The target was a bacterial phosphoglycolate phosphatase, and the binder was a 76-residue miniprotein.

Target sequence: MRLILFDIDGTLLWTNGAGRRAIHRALLDEMGTAGPIDGYRFDGKTDPQIVRELLELAGHPDARSETCVTAVCRRYVDLLTAELAQPTQVTKLYPGISELLTALEPHEAAGRAVVGLLTGNVEHGATLKLRSAGLDPARFVVGAFGSDSGRRSDLPAIAAERAGRKTGHRFIGADLVIVGDTPDDVACGRPIGARTVAVATGFYDVAALRAAGATHVFQDLVDTPAVLEALFS

Starting binder sequence: MSAFEKMSKREQQRLNFKVVRHLHMFLGSPSPELKAIDIQKFDLRNPADREALKRLYESDPRIREMLGGHLGISFD

Backbone model:
């Protein structure tokens, strides 16, 4: 049985900048500064990590306050809700994702796969983004989120434990397959021996993802048979 | 950018999406050249949009570094 864990941003969908706009306003509203947010790379990071790092770079005295980071993340969720509701906002589901998720259904029904999330998003933010792309969040039966830990490297073990409790199966090593678009997706599963299927739909190209140690790298997830072969290999 | 015209339509669309996604990183305090770009309709297949991107490349060192360093794009 495989535990297949999808990242969201850059892998399943892109929110046309809604997340960046929402966190920028949340930082201003709650802390009075967004730090050097222009040009700051969000990829591969958790929402709490992004907040803390921007405040640290700004020299904010409360940058290490978990209470302040949590307050910013809560404000972010409210503002993300508003951003995603704008008539001009379009959240784009990447080509091939709908077909792949549909093709995984028989495997889930047969007990060959559990399909879940591994994401730096806080959980409510992940829900909002999935809905805005036309996906039902309940399609993903387990997950690990930035709200579970600010360190991405903690998330695979959390997802595996949750999937184990849900199914009665122990997911270890190569039973886990992380699907993502960043070197951090490749790296975060390495300590527990997870496999990675990397996709060059985010900031990184195929060469960079291969150099990061991904065993399977795709330009996109359009070739459903090839992606399934990689997931179950 | 001369390599762009030799790309397949799918490769061109993929690059266009990456350019747009990277430009979104700078919309907090956009330069006049970035403000002139309608980022929601930006399309590298349009010569006017390539010219606008060239002006942005020439005017903003952060964007020049991003386009060259991350995407391999140069107008030199």

The site lay mostly on the target's loops. It offered the aromatic rings of Trp14, Tyr94 and Phe203, exposed backbone around Asn16, Gly17 and Gly39, and charged residues including Arg20, Arg21, Asp38 and Asp220. Structures and binding effects alike were computed rather than measured, and may be mistaken. Each step mutated the baseline, meaning the best design so far.

The first step changed histidine 24 to tryptophan in the binder's first helix and gave a large predicted loss. His24 had rested against the target's Trp14 and Asn16, whereas the variant had no reliable binding pose. The bulkier indole may have been hard to accommodate in these surroundings, and the mutation was dropped.

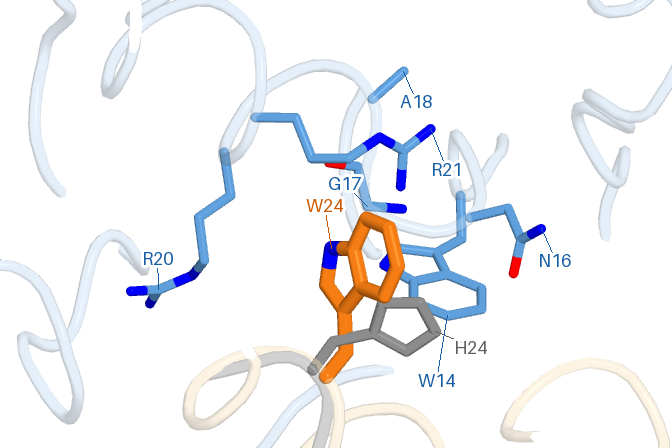
Histidine 24 (gray) to tryptophan (orange), overlaid on the earlier pose, with target residues including Trp14 and Asn16 in blue. Only one of the repeated predictions is pictured each time, with dashes for its possible hydrogen bonds; the text follows the consensus of the predictions, so the two can differ.

Changing arginine 21 to aspartate, in the same helix, was predicted to weaken binding greatly. The arginine had lain against the target's Trp14 and Phe203 and hydrogen-bonded to Tyr94. Aspartate shortened the side chain and reversed its charge, but without a dependable pose neither change could be singled out. Arginine stayed.

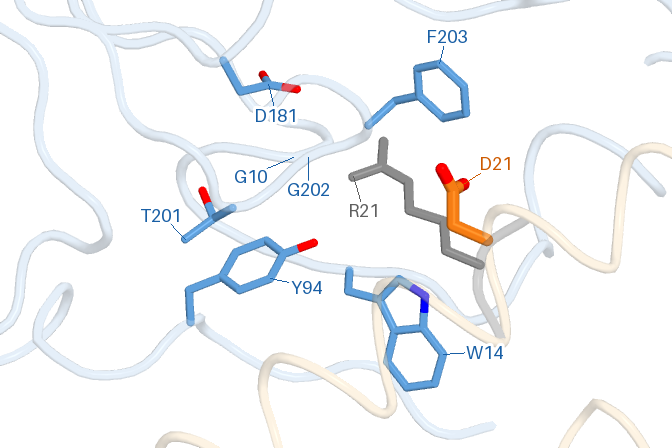
Binder arginine 21 to aspartate, with target Trp14, Tyr94 and Phe203.

Mutating phenylalanine 26 to serine, in the loop after that helix, brought a large predicted loss and was discarded. The ring had covered the target's Gly39, and the variant could not be placed with confidence. Glycine leaves its backbone open to a flat ring, a contact that a small polar serine probably could not replace.

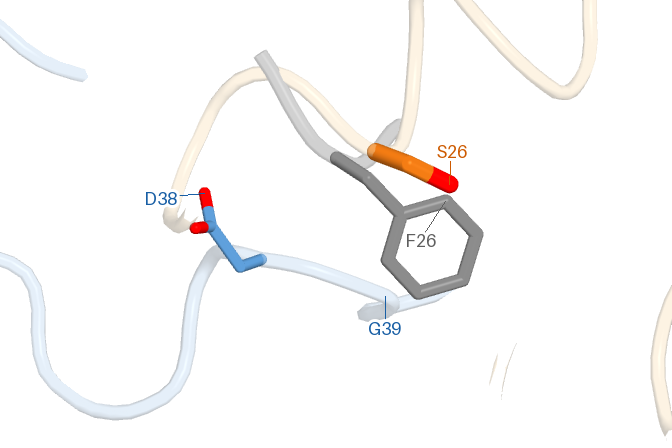
Phenylalanine 26 to serine, overlaid on the earlier pose, with target Asp38 and Gly39.

Changing valine 20 to leucine in the first helix produced a predicted gain and set a new baseline. Both side chains touched the target's Trp14, but the longer leucine may have fitted its ring better. Nearby, binder Phe17 traded contact with Trp14 for Lys92, while binder His24 and Ser29 gained hydrogen bonds to the target's Asn16 backbone and Asp38, respectively.

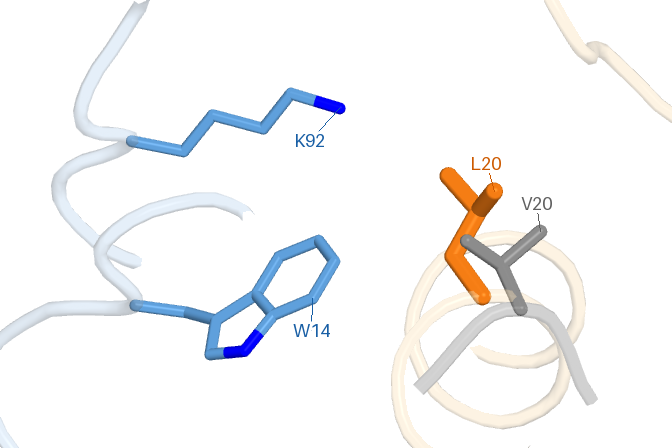
Valine 20 to leucine, with target Trp14 and Lys92.

The next step combined arginine 21 to aspartate with histidine 24 to tryptophan, and the predicted loss was large. Both original residues had touched the target's Trp14, with the arginine also reaching Phe203 and the histidine bonding to the Asn16 backbone. No trustworthy pose emerged, and the pair was set aside.

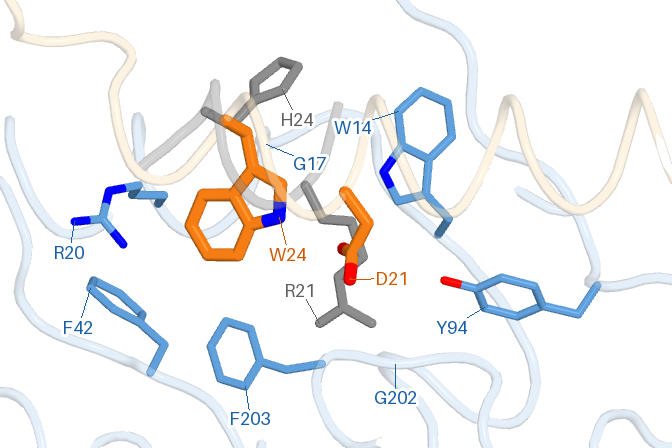
Arginine 21 to aspartate and histidine 24 to tryptophan, with target Trp14, Gly17 and Phe203.

Pairing histidine 24 to tryptophan with leucine 27 to alanine was predicted to weaken binding sharply. Binder Leu27, in the loop, had made no lasting target contact, whereas His24 had fitted against Trp14, Asn16 and Gly17. This made position 24 the likelier cause, though the variant's uncertain placement could not confirm it. Neither mutation was kept.

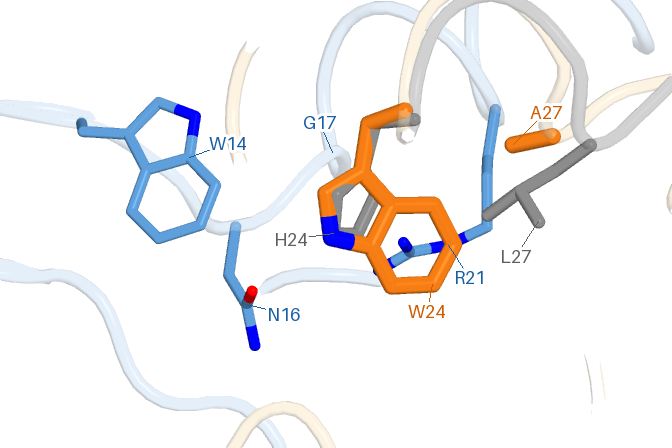
Histidine 24 to tryptophan and leucine 27 to alanine, with target Trp14, Asn16 and Gly17.

Histidine 24 to tryptophan was then made alone on the Leu20 baseline, for a large predicted loss. The histidine's fit against the target's Asn16 again gave way to an unresolved pose. The tryptophan was therefore sufficient for a predicted loss in this background, and the baseline held.

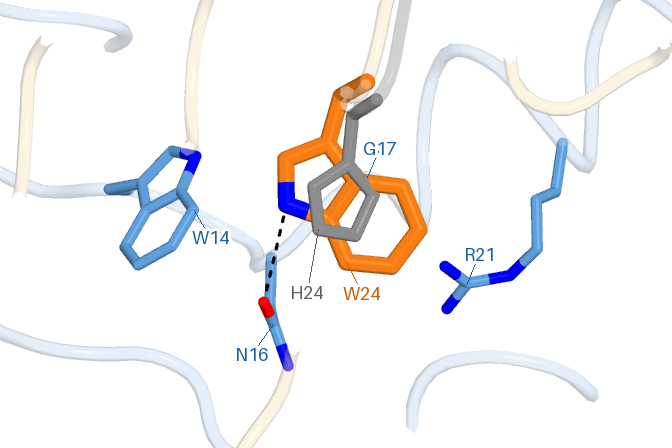
Histidine 24 to tryptophan, with target Trp14, Asn16, Gly17 and Arg21.

Arginine 21 to aspartate, made alone on the same baseline, was predicted to weaken binding severely and was not retained. The long arginine had spanned the target's Trp14 and Phe203, and no credible arrangement replaced that contact. Leu20 had evidently not been enough to make aspartate acceptable.

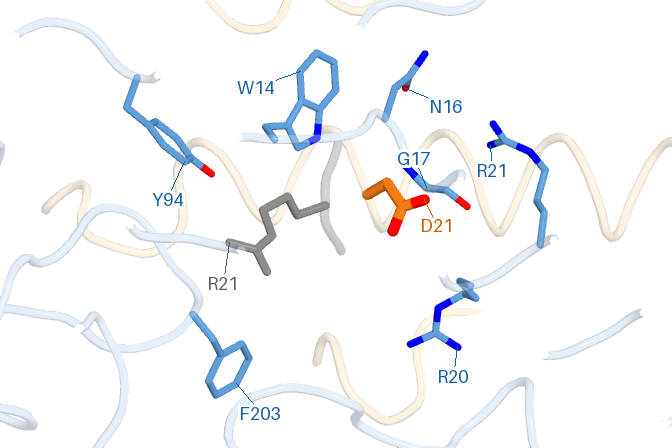
Binder arginine 21 to aspartate, with target Trp14, Asn16, Tyr94 and Phe203.

Histidine 22 to valine, together with histidine 24 to tryptophan, gave a predicted gain, and both first-helix mutations entered the baseline. Val22 only grazed the target's Phe203, on which His22 had leaned. Trp24 kept the hydrogen bond to the Asn16 backbone, added others to Asn16 and, through its own backbone, to Arg20, and lay against the target's Gly17 and Arg21. Binder Phe17 returned from Lys92 to Trp14, while binder Arg21 lost contact with Trp14.

This variant differed from the preceding Trp24 single mutant only at position 22. The smaller valine may have let the helix settle so that the indole could fit, although valine was never tested alone.

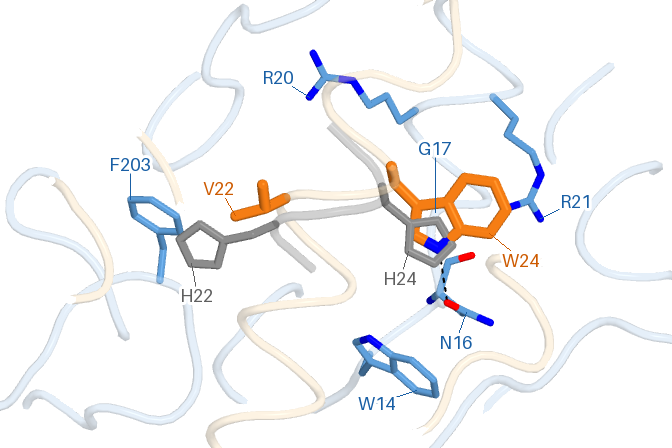
Histidine 22 to valine and histidine 24 to tryptophan, with target Asn16, Gly17, Arg20, Arg21 and Phe203.

Mutating glutamine 13 to isoleucine and serine 29 to asparagine led to a large predicted loss, leaving the baseline unchanged. Gln13, in the first helix, had only brushed the target's Pro95, while the loop residue Ser29 had bonded to Asp38 through its backbone. Asparagine might have altered the loop's shape, but the variant lacked a reliable pose and the two effects could not be separated.

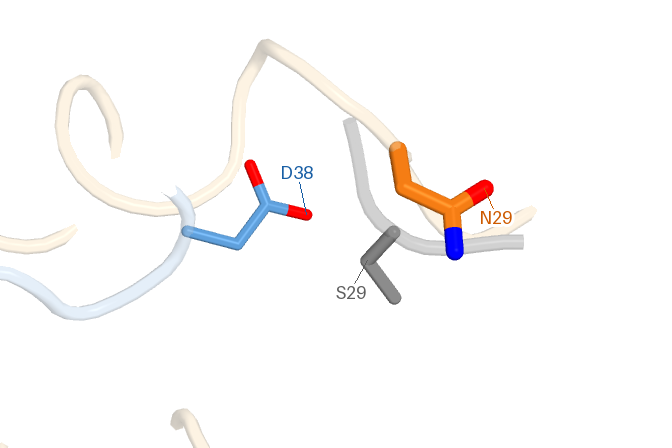
Serine 29 to asparagine, with target Asp38.

Phenylalanine 26 to serine, now on the baseline carrying Val22 and Trp24, was predicted to weaken binding greatly. By then the ring covered the target's Asp38 as well as Gly39, and without it the binder found no convincing placement. Phenylalanine stayed, its broad surface apparently useful in both backgrounds.

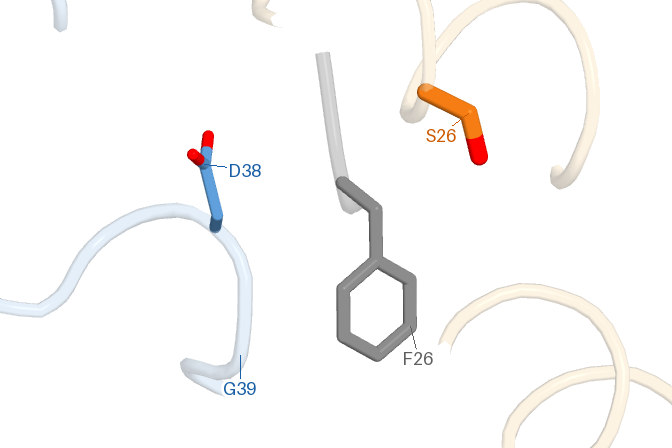
Phenylalanine 26 to serine, with target Asp38 and Gly39.

Leucine 20 to alanine, combined with phenylalanine 26 to asparagine, caused a large predicted loss and was rejected. The mutations removed nonpolar surface that had met the target at Trp14 and at Asp38 and Gly39, respectively. Either could have accounted for the poorly defined complex.

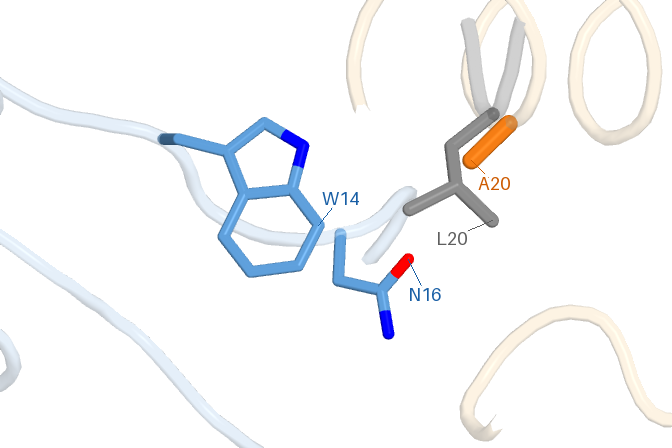
Leucine 20 to alanine, overlaid on the earlier pose, with target Trp14 and Asn16.

Arginine 21 to aspartate, made on the baseline with Leu20, Val22 and Trp24, yielded a large predicted gain and was carried forward. Here the arginine had touched only the target's Phe203. Aspartate preserved that contact and added a hydrogen bond to Trp14, whose indole NH suits a carboxylate. Binder Lys18 gained a bond to the Gly202 backbone and Val22 settled against Phe203, although binder Met66 left that ring and Met25 lost a backbone bond to Arg20.

The earlier variant carrying both Asp21 and Trp24 had differed only in retaining His22. Valine at that position thus appeared to be what allowed this pair to fit.

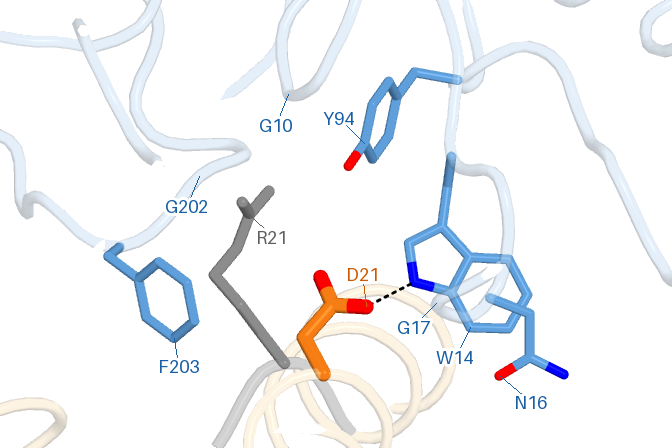
Binder arginine 21 to aspartate, with target Trp14, Gly202 and Phe203.

Changing phenylalanine 17 to tryptophan in the first helix left predicted binding essentially unchanged. Either ring lay against the target's Trp14, Lys92 and Tyr94, and the backbone hydrogen bond to Trp14 persisted. The larger ring found no new partner, and Phe17 remained.

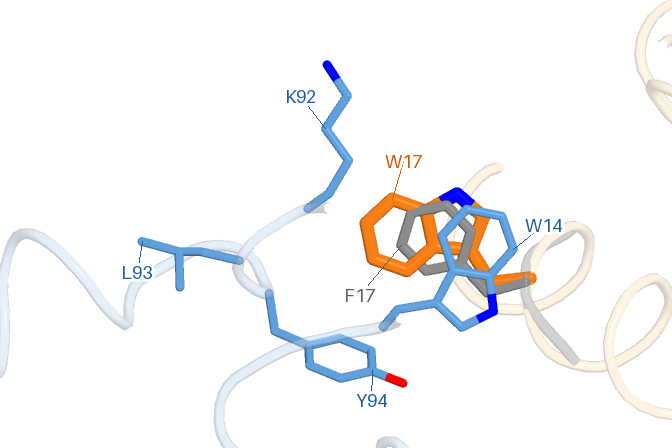
Phenylalanine 17 to tryptophan, with target Trp14, Lys92 and Tyr94.

Phenylalanine 17 to isoleucine, with phenylalanine 26 to asparagine, was predicted to weaken binding substantially and was not adopted. Ile17 still touched the target's Trp14 but lost the backbone bond and the contacts with Lys92 and Tyr94. Asn26 scarcely reached Asp38 and Gly39, and binder His70 lost its bond to the target's Arg41. Both missing rings plausibly contributed, but neither mutation was tested alone.

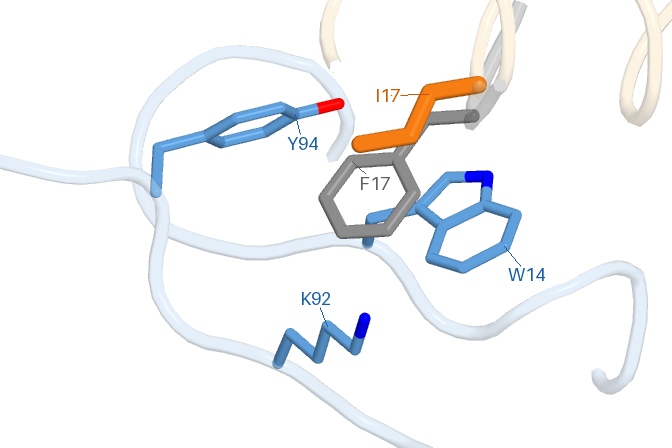
Phenylalanine 17 to isoleucine, with target Trp14, Lys92 and Tyr94.

The best design overall carried Leu20, Asp21, Val22 and Trp24, a large predicted gain over the start.

Its sequence: MSAFEKMSKREQQRLNFKVLDVLWMFLGSPSPELKAIDIQKFDLRNPADREALKRLYESDPRIREMLGGHLGISFD

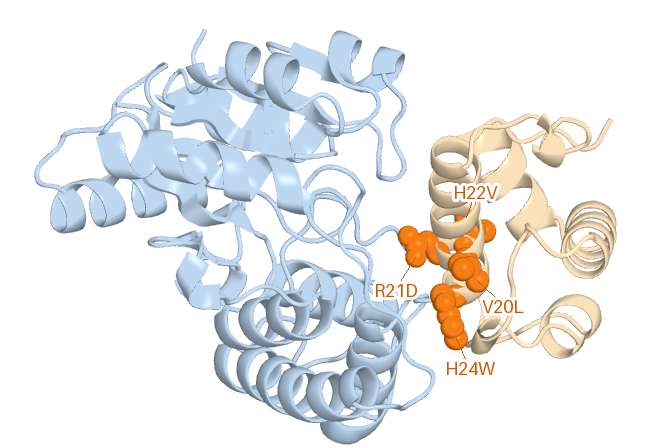
The whole final complex, with the target pale blue, the binder pale orange and the side chains that differ from the start as orange spheres.

The predictions favored a binder whose first helix presented an aromatic ring at position 17 to the target's Trp14, Lys92 and Tyr94, and a leucine at 20 to Trp14. They also favored a short hydrogen-bond acceptor at 21 for Trp14, a compact nonpolar residue at 22 beside Phe203, and a tryptophan at 24 along Asn16 and Gly17. In the following loop, phenylalanine at 26 was preferred for covering Asp38 and Gly39. Around this core, binder Arg10 and Arg14 paired with the target's Asp220, Arg62 paired with Asp38, and Lys18 and Met25 bonded to target backbone, though none of these was varied.

The predictions disfavored small polar residues at 26, paired mutations that trimmed nonpolar contacts, and Asp21 or Trp24 while histidine occupied position 22. Against this site, binder positions 21, 22 and 24 were best chosen together.